Scientist: The target is a bacterial GCN5-like N-acetyltransferase: MPDMLVKLYDLPDNGALLERLRGEGITVKRAMTGDKQAIVDFVGHHFTDSWRNECETAFSPLPVHCYIAVKEGSVIGFACHDVVMKNFFGPTGVLDDYRGLGIGKALLLECLSAMRQNGYGYAIIGWVEDALPFYEKCVGAIAIPDSFPGVFRDMIKLG

The starting antibody Fv, with each chain numbered sequentially, is: VH: QVQLQQPGAELVKPGASVKLSCKASGYSILRGYMNWVKQRPGQGLEWIGNIDPEYDYTHYNEKFKNKATLTVDTSSSTAYMQLSSLTSDDSAVYYCANGPRDFTYWGQGTLVTVSA VL: DIVMTQAAPSVPVTPGESVSISCRSSKSLDRYRSPIKLYWFLQRPGQSPQLLIYRVSRRYSGVPDRFSGSGSGTAFTLRISRVEAEDVGVYYCLQELDGIATFGAGTKLELK

Predicted starting complex, target first:
């Protein structure tokens, strides 16, 4: 369950993917503060309480550190940055019924692009469980050796 | 119409190999992992392994690690499992499963019979 | 390797009764950052398995609301309220952790 390093100067372009998703009725956008409760409830209902807690933190700063995918007025995916720790990407998730459409990649690239625009040279993807191949293929992420439990050792359950 | 199509039966000799196919239609094979499952007559389900058709990454049950090889051809929407060095213990129905949640759609199964 | 145990190989039931089917894992399936991948399937005689429940408690589309799943850690339960004749068959749990999946041995639901 390593952390992974991303070179933000090597990010692929997201424009064509975003345009294709819009053609399929799917909008990827930064969350608005007024939608906080709906998004946080979506995350808690479909994913985990730990992700709900982290996602809620994304609504304290301006601009908001959360991106969402929306279809027909409903949230179908989310991704956050700078909520687990500074310079970290995550959590992120897409509803199972909408997997395989590139939504996860679009959310990832929007968050990482925002981090690059904020002045980061690199980003960390923390506690990568099953998704290591996804991050390697999408953004050329590199596993950090010996990174588990790493910075997460300070959590109550690990400390 | 959403469908996973598998051949109905394969008759093979001991020691040979067989390559089983599983073709997805009516949806994108990329919607989830392609899983393969074995069931001997009158017995339970046994997970063999899976392949991520988008990222070409595989996981195998240790029991089948040297028996099965999983591949996918996304251009033809077809997944394959090759079973090698066949013995009578390999006689079973082999299912593929795929789609959202990785186990949403199931093929009808291929009956493999290993007989001299 | 995680072992999934369905202690009851069969469960006799009268139509209209409620029944619970248990599944236990050899180690905790709890995940800090990801949902638990725990599934329930029904296999009717001569048919392929069909998905009933995913992520412990989520019903697949078209599955009647008399089916419900629950559990955490090492203990998981499929509950069937008001059993109907079409519910007979073998019920399997399946877990997936770190890409490796394991079925339970199955529990056959039989009408009395």
């Amino acid at each position: 369950m390593p952390d992974m390093l991303v070179k933000l100067y090597d990010l692929p372009d997201n424009g064509a993917l975003l345009e294709r998703l819009r053609g399929e009725g799917i909008t990827v956008k930064r969350a608005m503060t007024g939608d906080k409760q709906a998004i946080v409830d979506f995350v808690g209902h479909h994913f985990t309480d730990s992700w709900r807690n982290e996602c809620e933190t994304a609504f304290s700063p301006l601009p908001v550190h959360c991106y969402i995918a929306v279809k027909e007025g409903s949230v179908i995916g989310f991704a956050c940055h700078d909520v687990v720790m500074k310079n970290f990407f995550g959590p992120t998730g897409v509803l199972d019924d909408y997997r395989g459409l590139g939504i996860g990649k679009a959310l990832l690239l929007e968050c990482l692009s925002a981090m690059r625009q904020n002045g980061y040279g690199y980003a960390i993807i923390g506690w990568v469980e099953d998704a290591l191949p996804f991050y390697e293929k999408c953004v050329g992420a590199i596993a950090i050796p010996d990174s588990f439990p790493g910075v997460f050792r300070d959590m109550i359950k690990l400390g | 119409q959403v469908q996973l199509q598998q051949p109905g039966a394969e008759l093979v000799k001991p020691g040979a190999s067989v390559k089983l196919s599983c073709k997805a239609s009516g949806y994108s094979i990329l919607r989830g992992y392609m899983n393969w499952v074995k069931q001997r007559p009158g017995q339970g389900l046994e997970w063999i392994g899976n392949i991520d058709p988008e990222y070409d990454y595989t996981h195998y049950n240790e029991k089948f690690k040297n028996k099965a090889t999983l591949t996918v051809d996304t251009s033809s929407s077809t997944a394959y499992m090759q079973l090698s060095s066949l013995t009578s213990d390999d006689s079973a129905v082999y299912y593929c499963a795929n789609g959202p949640r990785d186990f949403t759609y199931w093929g009808q199964g291929t009956l493999v019979t290993v007989s001299a | 390797d995680i072992v999934m145990t369905q202690a009851a190989p069969s469960v006799p039931v009268t139509p209209g009764e409620s029944v619970s089917i248990s599944c236990r894992s050899s180690k905790s399936l709890d995940r800090y950052r990801s949902p638990i991948k725990l599934y329930w399937f029904l296999q009717r005689p001569g048919q392929s398995p069909q998905l009933l429940i995913y992520r412990v408690s989520r019903r697949y589309s078209g599955v009647p609301d008399r089916f419900s799943g629950s559990g955490s850690g090492t203990a998981f339960t499929l509950r069937i309220s008001r059993v109907e004749a079409e519910d007979v068959g073998v019920y399997y749990c399946l877990q997936e952790l770190d890409g490796i999946a394991t079925f339970g041995a199955g529990t056959k639901l039989e009408l009395k």

What does the site look like?

Colleague: The target offers acidic patches at Asp96/Asp97 and Glu129/Asp130, a largely hydrophobic surface around Pro133 and Phe134, and the aromatics Phe47, Trp51 and Trp127. All structures and binding effects here are computer predictions, not measurements. Each mutant is compared with the baseline, the best design so far.

Scientist: What happens with heavy p.Tyr57Lys + light p.Arg33Leu?

Colleague: The pair is computed to be strongly unfavorable, with no reliable binding pose. In the baseline, heavy Tyr57 in CDR-H2 rests on target Pro133, while light Arg33 in CDR-L1 pairs with Glu54, lies against Trp127 and hydrogen-bonds through its backbone to Trp51. Leucine cannot form that salt bridge and lysine lacks a ring for stacking, so either could be responsible.

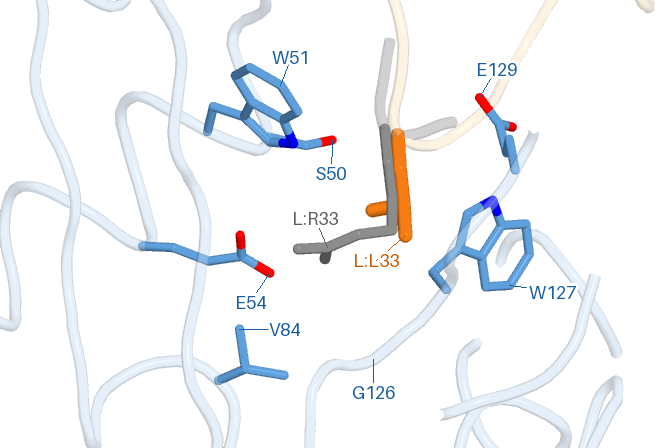
Light p.Arg33Leu near target Trp51, Glu54 and Trp127, with the old side chain gray, the new one orange and target residues blue. Here and below, any dashes link polar atoms that lie close in one sampled model; only those that persist from model to model count as bonds in the text.

Scientist: And heavy p.Arg31Gln?

Colleague: That is computed to be favorable and becomes the baseline. In CDR-H1, arginine hydrogen-bonds to the backbone of target Asp97 and Arg99; glutamine keeps only the Asp97 bond. A neutral donor may sit more comfortably beside the positive Arg99.

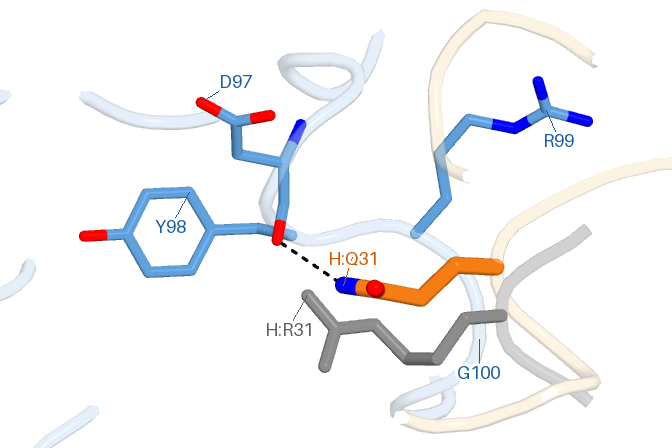
Heavy p.Arg31Gln beside target Asp97 and Arg99.

Scientist: How about light p.Tyr32Asp + p.Ser34Val?

Colleague: They are computed to be very unfavorable, and the pose becomes uncertain. In CDR-L1, Tyr32 lies against target Ser50, Trp127 and Met155, with a backbone hydrogen bond to Ser50, and Ser34 bonds to Glu129. Aspartate puts charge among greasy neighbors and valine lacks a hydroxyl; both plausibly hurt.

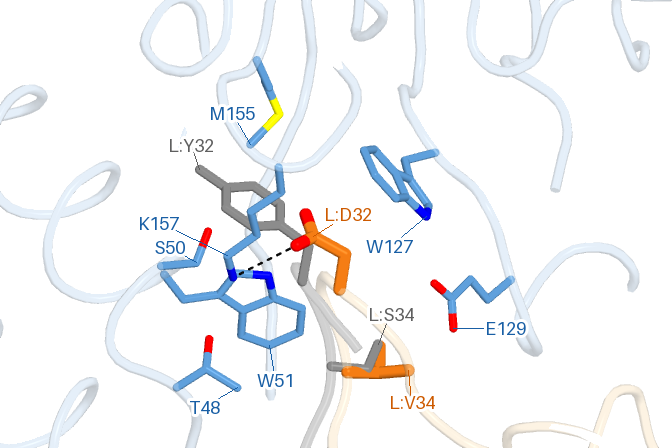
Light p.Tyr32Asp + p.Ser34Val near target Ser50, Trp127, Glu129 and Met155.

Scientist: What does heavy p.Gln31Tyr do?

Colleague: It is computed to be strongly unfavorable. No dependable pose emerges, so the new contacts are unknown. A rigid ring may be unable to reach the target's Asp97 backbone as flexible glutamine and arginine do.

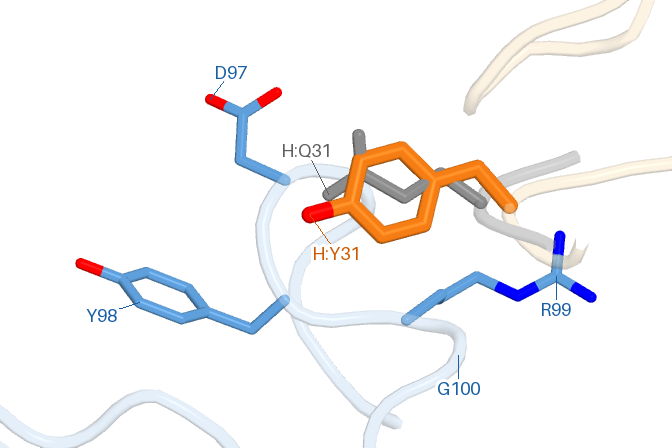
Heavy p.Gln31Tyr beside target Asp97, Arg99 and Gly100.

Scientist: And heavy p.Tyr33Arg?

Colleague: This mutation is computed to be favorable and is carried forward. Both side chains at this CDR-H1 position only graze target Asp130, and target Arg99 loses its backbone hydrogen bond with heavy Pro100 and its salt bridge with heavy Asp102. The contacts don't explain the gain, though attraction to Asp130 could contribute.

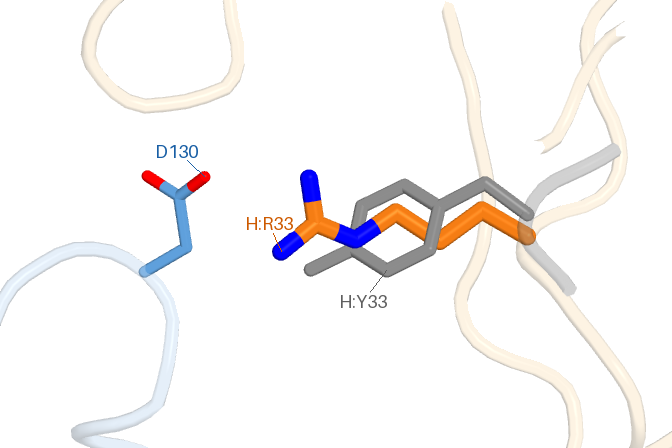
Heavy p.Tyr33Arg near target Asp130.

Scientist: What about heavy p.Tyr55Gln + light p.Tyr32Asp?

Colleague: Together they are computed to be highly unfavorable, leaving no trustworthy pose. Heavy Tyr55 in CDR-H2 covers target Phe134, Lys137 and Cys138, and light Tyr32 now leans on Trp127 and Lys157. Smaller polar residues probably cannot replace that packing, but neither mutation is isolated.

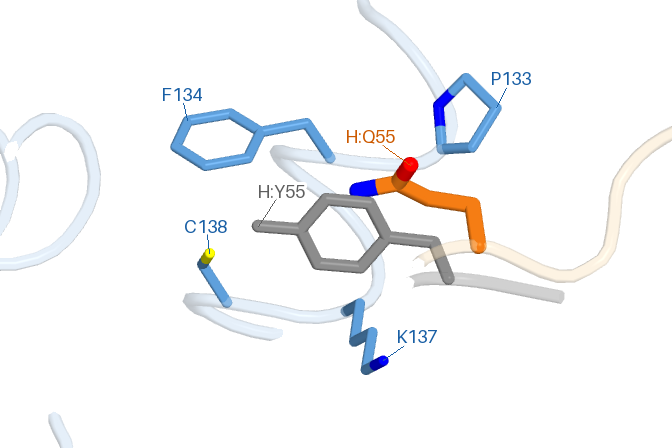
Heavy p.Tyr55Gln beside target Pro133, Phe134, Lys137 and Cys138.

Scientist: Does light p.Asp98His change anything?

Colleague: It is computed to be neutral, so the baseline stays. This CDR-L3 aspartate sits near the like charge of target Asp130, whereas histidine touches Met1. The repulsion apparently costs little.

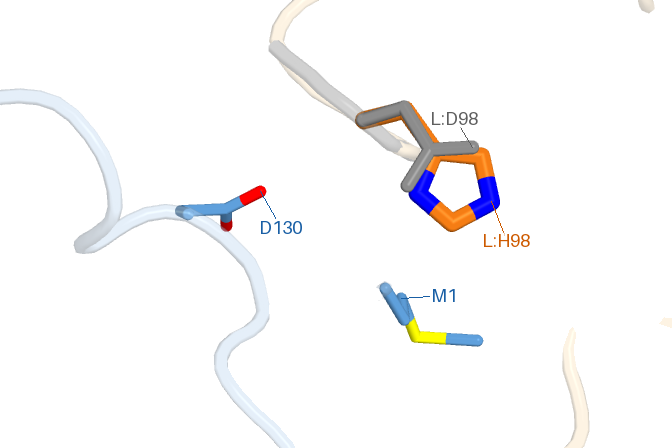
Light p.Asp98His near target Met1 and Asp130.

Scientist: Heavy p.Asp102Asn + light p.Leu97Thr?

Colleague: These are computed to make little difference and are not kept. Neither position, in CDR-H3 and CDR-L3 respectively, holds a lasting target contact before or after. Light Arg55 picks up a hydrogen bond to the target's His46 backbone, without evident benefit.

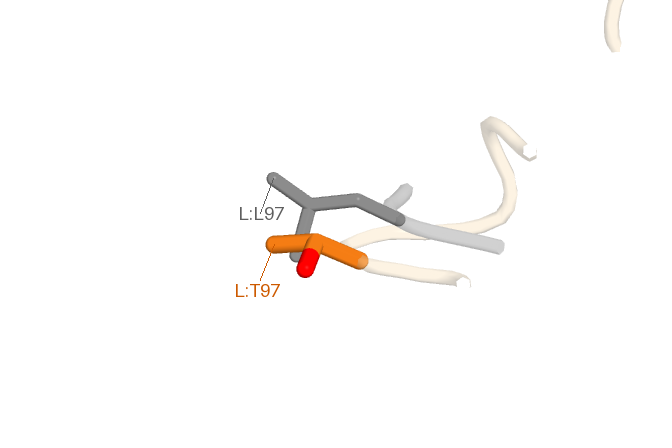
Light p.Leu97Thr, with no target residue close enough to draw.

Scientist: How does heavy p.Pro100Arg + light p.Arg55Tyr fare?

Colleague: The combination is computed to be strongly unfavorable. Heavy Arg100 in CDR-H3 keeps proline's contact with target Asp96 and adds a salt bridge to Asp97. But light position 55, in CDR-L2, loses its bridge to Asp96 and disengages. Heavy Gln31 and light Arg58 also lose their bonds to the Asp97 and His45 backbones, and heavy Arg101 its packing on Asp96. The new charge pair seems a poor trade for that network.

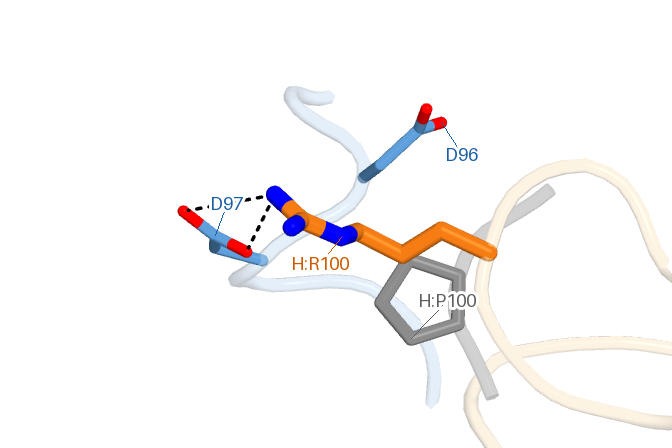
Heavy p.Pro100Arg beside target Asp96 and Asp97.

Scientist: And heavy p.Arg101His + light p.Arg31Ser?

Colleague: The effect is computed to be neutral, leaving the baseline unchanged. Salt bridges become hydrogen bonds to the same partners: heavy His101 to target Asp96, still packing against it, and light Ser31 in CDR-L1 to Glu129. New contacts may compensate, from heavy Asp102 to Arg99, light Tyr32 to Ser50 and light Arg55 to His46.

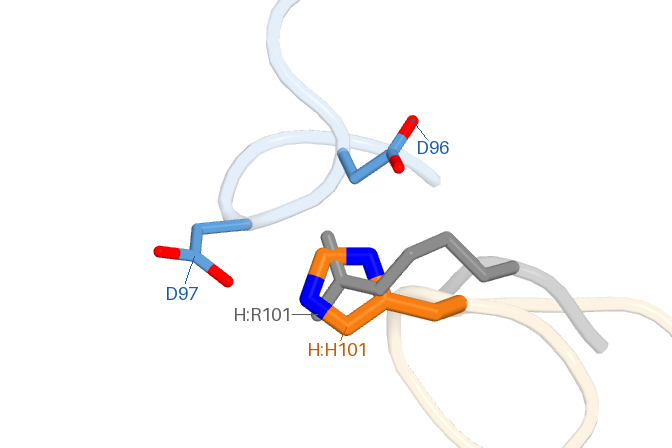
Heavy p.Arg101His beside target Asp96 and Asp97.

Scientist: What about heavy p.Gln31Tyr on the present baseline?

Colleague: It is again computed to be very unfavorable. This time there is a pose: tyrosine settles on target Gly100 and gives up the Asp97 backbone bond, while heavy Pro100 regains its bond to Arg99. That supports a need for a flexible donor here.

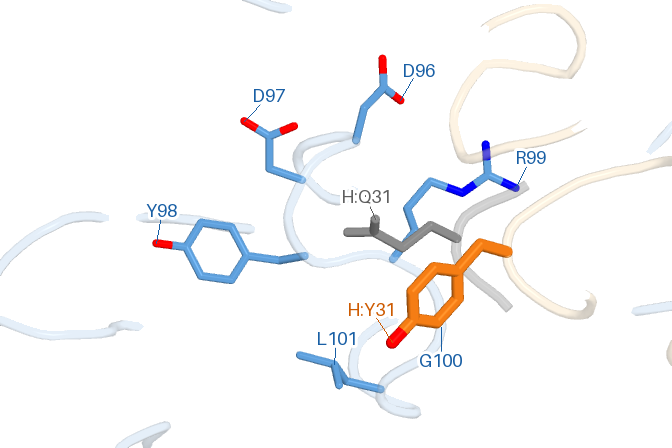
Heavy p.Gln31Tyr near target Asp97, Arg99 and Gly100.

Scientist: Heavy p.Tyr55Asn + light p.Arg55Leu?

Colleague: This mutant is computed to be unfavorable. Heavy Asn55 touches only target Pro133, abandoning Phe134, Lys137 and Cys138, and light Leu55 loses the Asp96 bridge without finding another partner. New bonds from light Arg58 to the His46 and Phe47 backbones apparently fall short of making up for this.

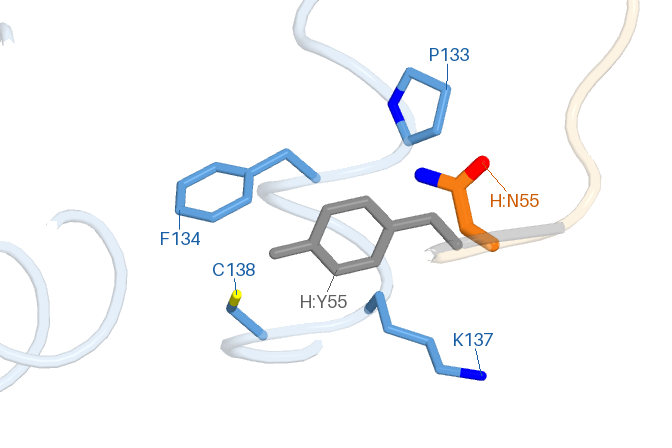
Heavy p.Tyr55Asn beside target Pro133, Phe134, Lys137 and Cys138.

Scientist: What comes of heavy p.Tyr57Phe + light p.Pro35Ile?

Colleague: The pair is computed to be favorable, and both join the baseline. Heavy Phe57 stays on target Pro133 without the hydroxyl, while light position 35, in CDR-L1, shifts from Thr48 to Phe47. Light Tyr32 gains a backbone bond to Trp127, light Arg33 touches Ser50, and light Arg55 swaps its Asp96 bridge for the His46 backbone. Better hydrophobic matching is plausible, though the credit cannot be divided.

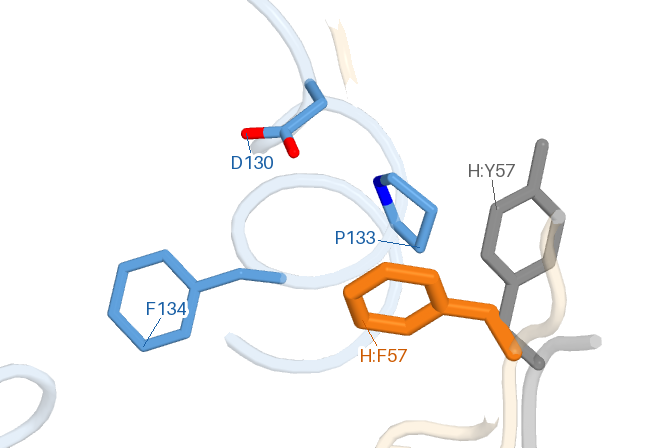
Heavy p.Tyr57Phe near target Pro133 and Phe134.

Scientist: And light p.Arg31Leu + p.Ile36Val?

Colleague: These CDR-L1 mutations are computed to be favorable and are both kept. Leu31 gives up the salt bridge to target Glu129, position 36 makes no stable contact either way, and light Arg33 leaves Ser50. The contacts offer no explanation, but they suggest that the bridge is dispensable.

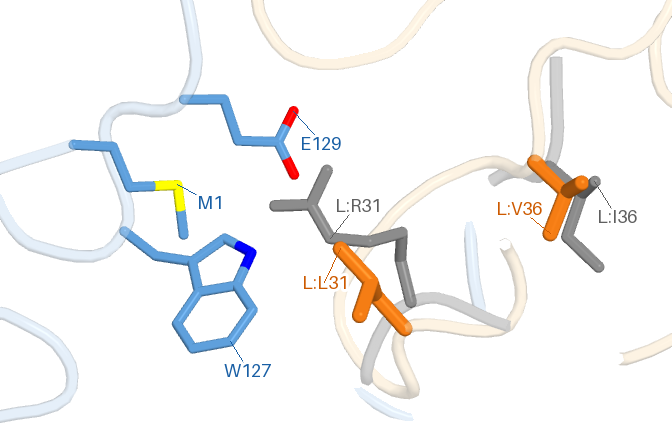
Light p.Arg31Leu + p.Ile36Val near target Met1, Trp127 and Glu129.

Scientist: How about heavy p.Pro100Asp + light p.Ser34Lys?

Colleague: They are computed to be strongly unfavorable. Proline packs against target Asp96; heavy Asp100 instead bonds through its backbone to Arg99 but brings negative charge near Asp97. Light Lys34 trades serine's hydrogen bonds to Trp127 and Glu129 for packing and a salt bridge with Glu129. Heavy Gln31 moves from Asp97 to Arg99, and light Tyr32 and Arg33 lose Lys157 and Phe152, respectively. Repulsion, lost proline rigidity or lysine's bulk could each contribute.

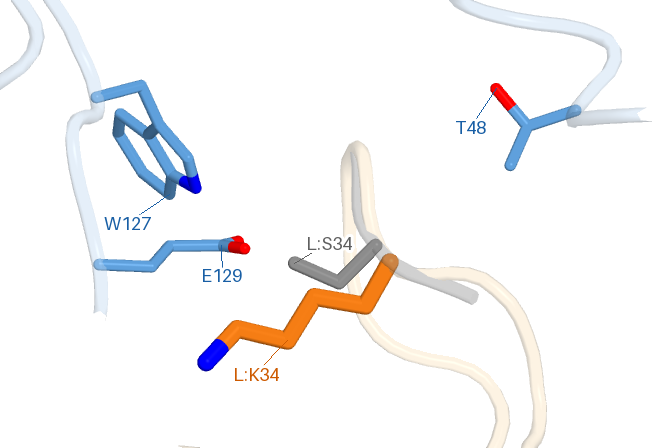
Light p.Ser34Lys beside target Trp127 and Glu129.

Scientist: And light p.Tyr32Phe?

Colleague: It is computed to be neutral, and tyrosine stays. The ring moves from target Met155 and Lys157 to Leu158. The hydroxyl seems unnecessary, whereas both mutants with aspartate here fare badly, albeit alongside other mutations.

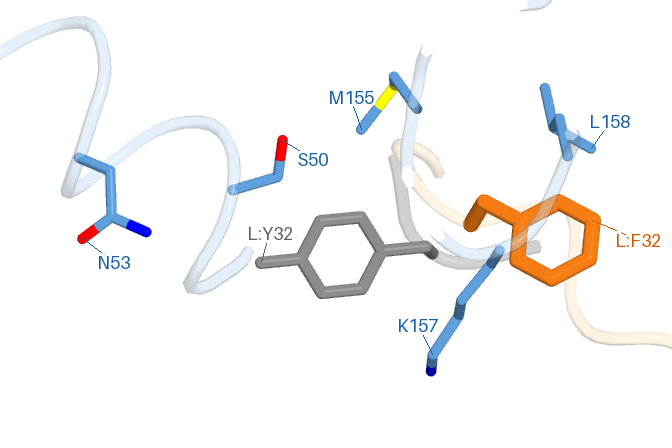
Light p.Tyr32Phe near target Met155, Lys157 and Leu158.

Scientist: Which design is best overall?

Colleague: The one with heavy p.Arg31Gln + p.Tyr33Arg + p.Tyr57Phe and light p.Arg31Leu + p.Pro35Ile + p.Ile36Val. It is computed to be far more favorable than the start, with a confidently predicted interface: VH: QVQLQQPGAELVKPGASVKLSCKASGYSILQGRMNWVKQRPGQGLEWIGNIDPEYDFTHYNEKFKNKATLTVDTSSSTAYMQLSSLTSDDSAVYYCANGPRDFTYWGQGTLVTVSA VL: DIVMTQAAPSVPVTPGESVSISCRSSKSLDLYRSIVKLYWFLQRPGQSPQLLIYRVSRRYSGVPDRFSGSGSGTAFTLRISRVEAEDVGVYYCLQELDGIATFGAGTKLELK

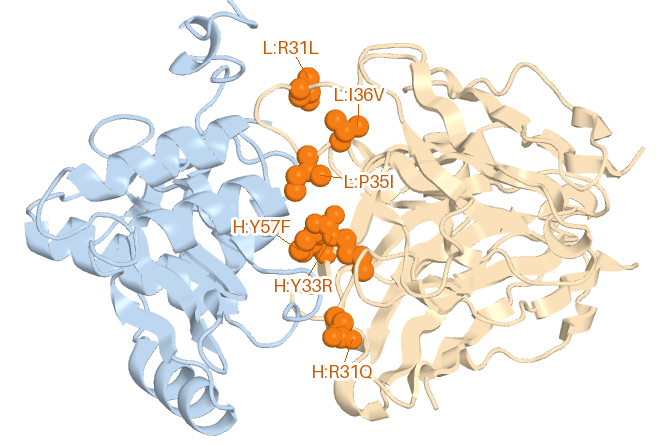
The final complex, with the target pale blue, the binder pale orange and side chains that differ from the start as orange spheres.

Scientist: So what does this target want from a binder?

Colleague: On the heavy chain, the predictions favor a neutral, flexible donor at 31 for the target's Asp97 backbone, and arginine at 33, which bridges to Asp130 in the final model. Aromatics at 55 and 57 cover the Pro133/Phe134 surface, while Pro100 and Arg101 meet Asp96 and Asp97.

On the light chain, they favor a ring at 32, Arg33 for target Glu54 and Trp127, a small hydroxyl at 34 for Glu129, a hydrophobic residue at 35 for Phe47, and arginines at 55 and 58 for the backbone from His45 to Phe47. Many of these preferences rest on paired mutations and are tentative.

The predictions argue against tyrosine at heavy 31 and, less directly, against replacing the contact rings with polar residues or disturbing heavy Pro100. Extra salt bridges are no guarantee of a gain, especially when the surrounding packing and backbone hydrogen bonds are lost.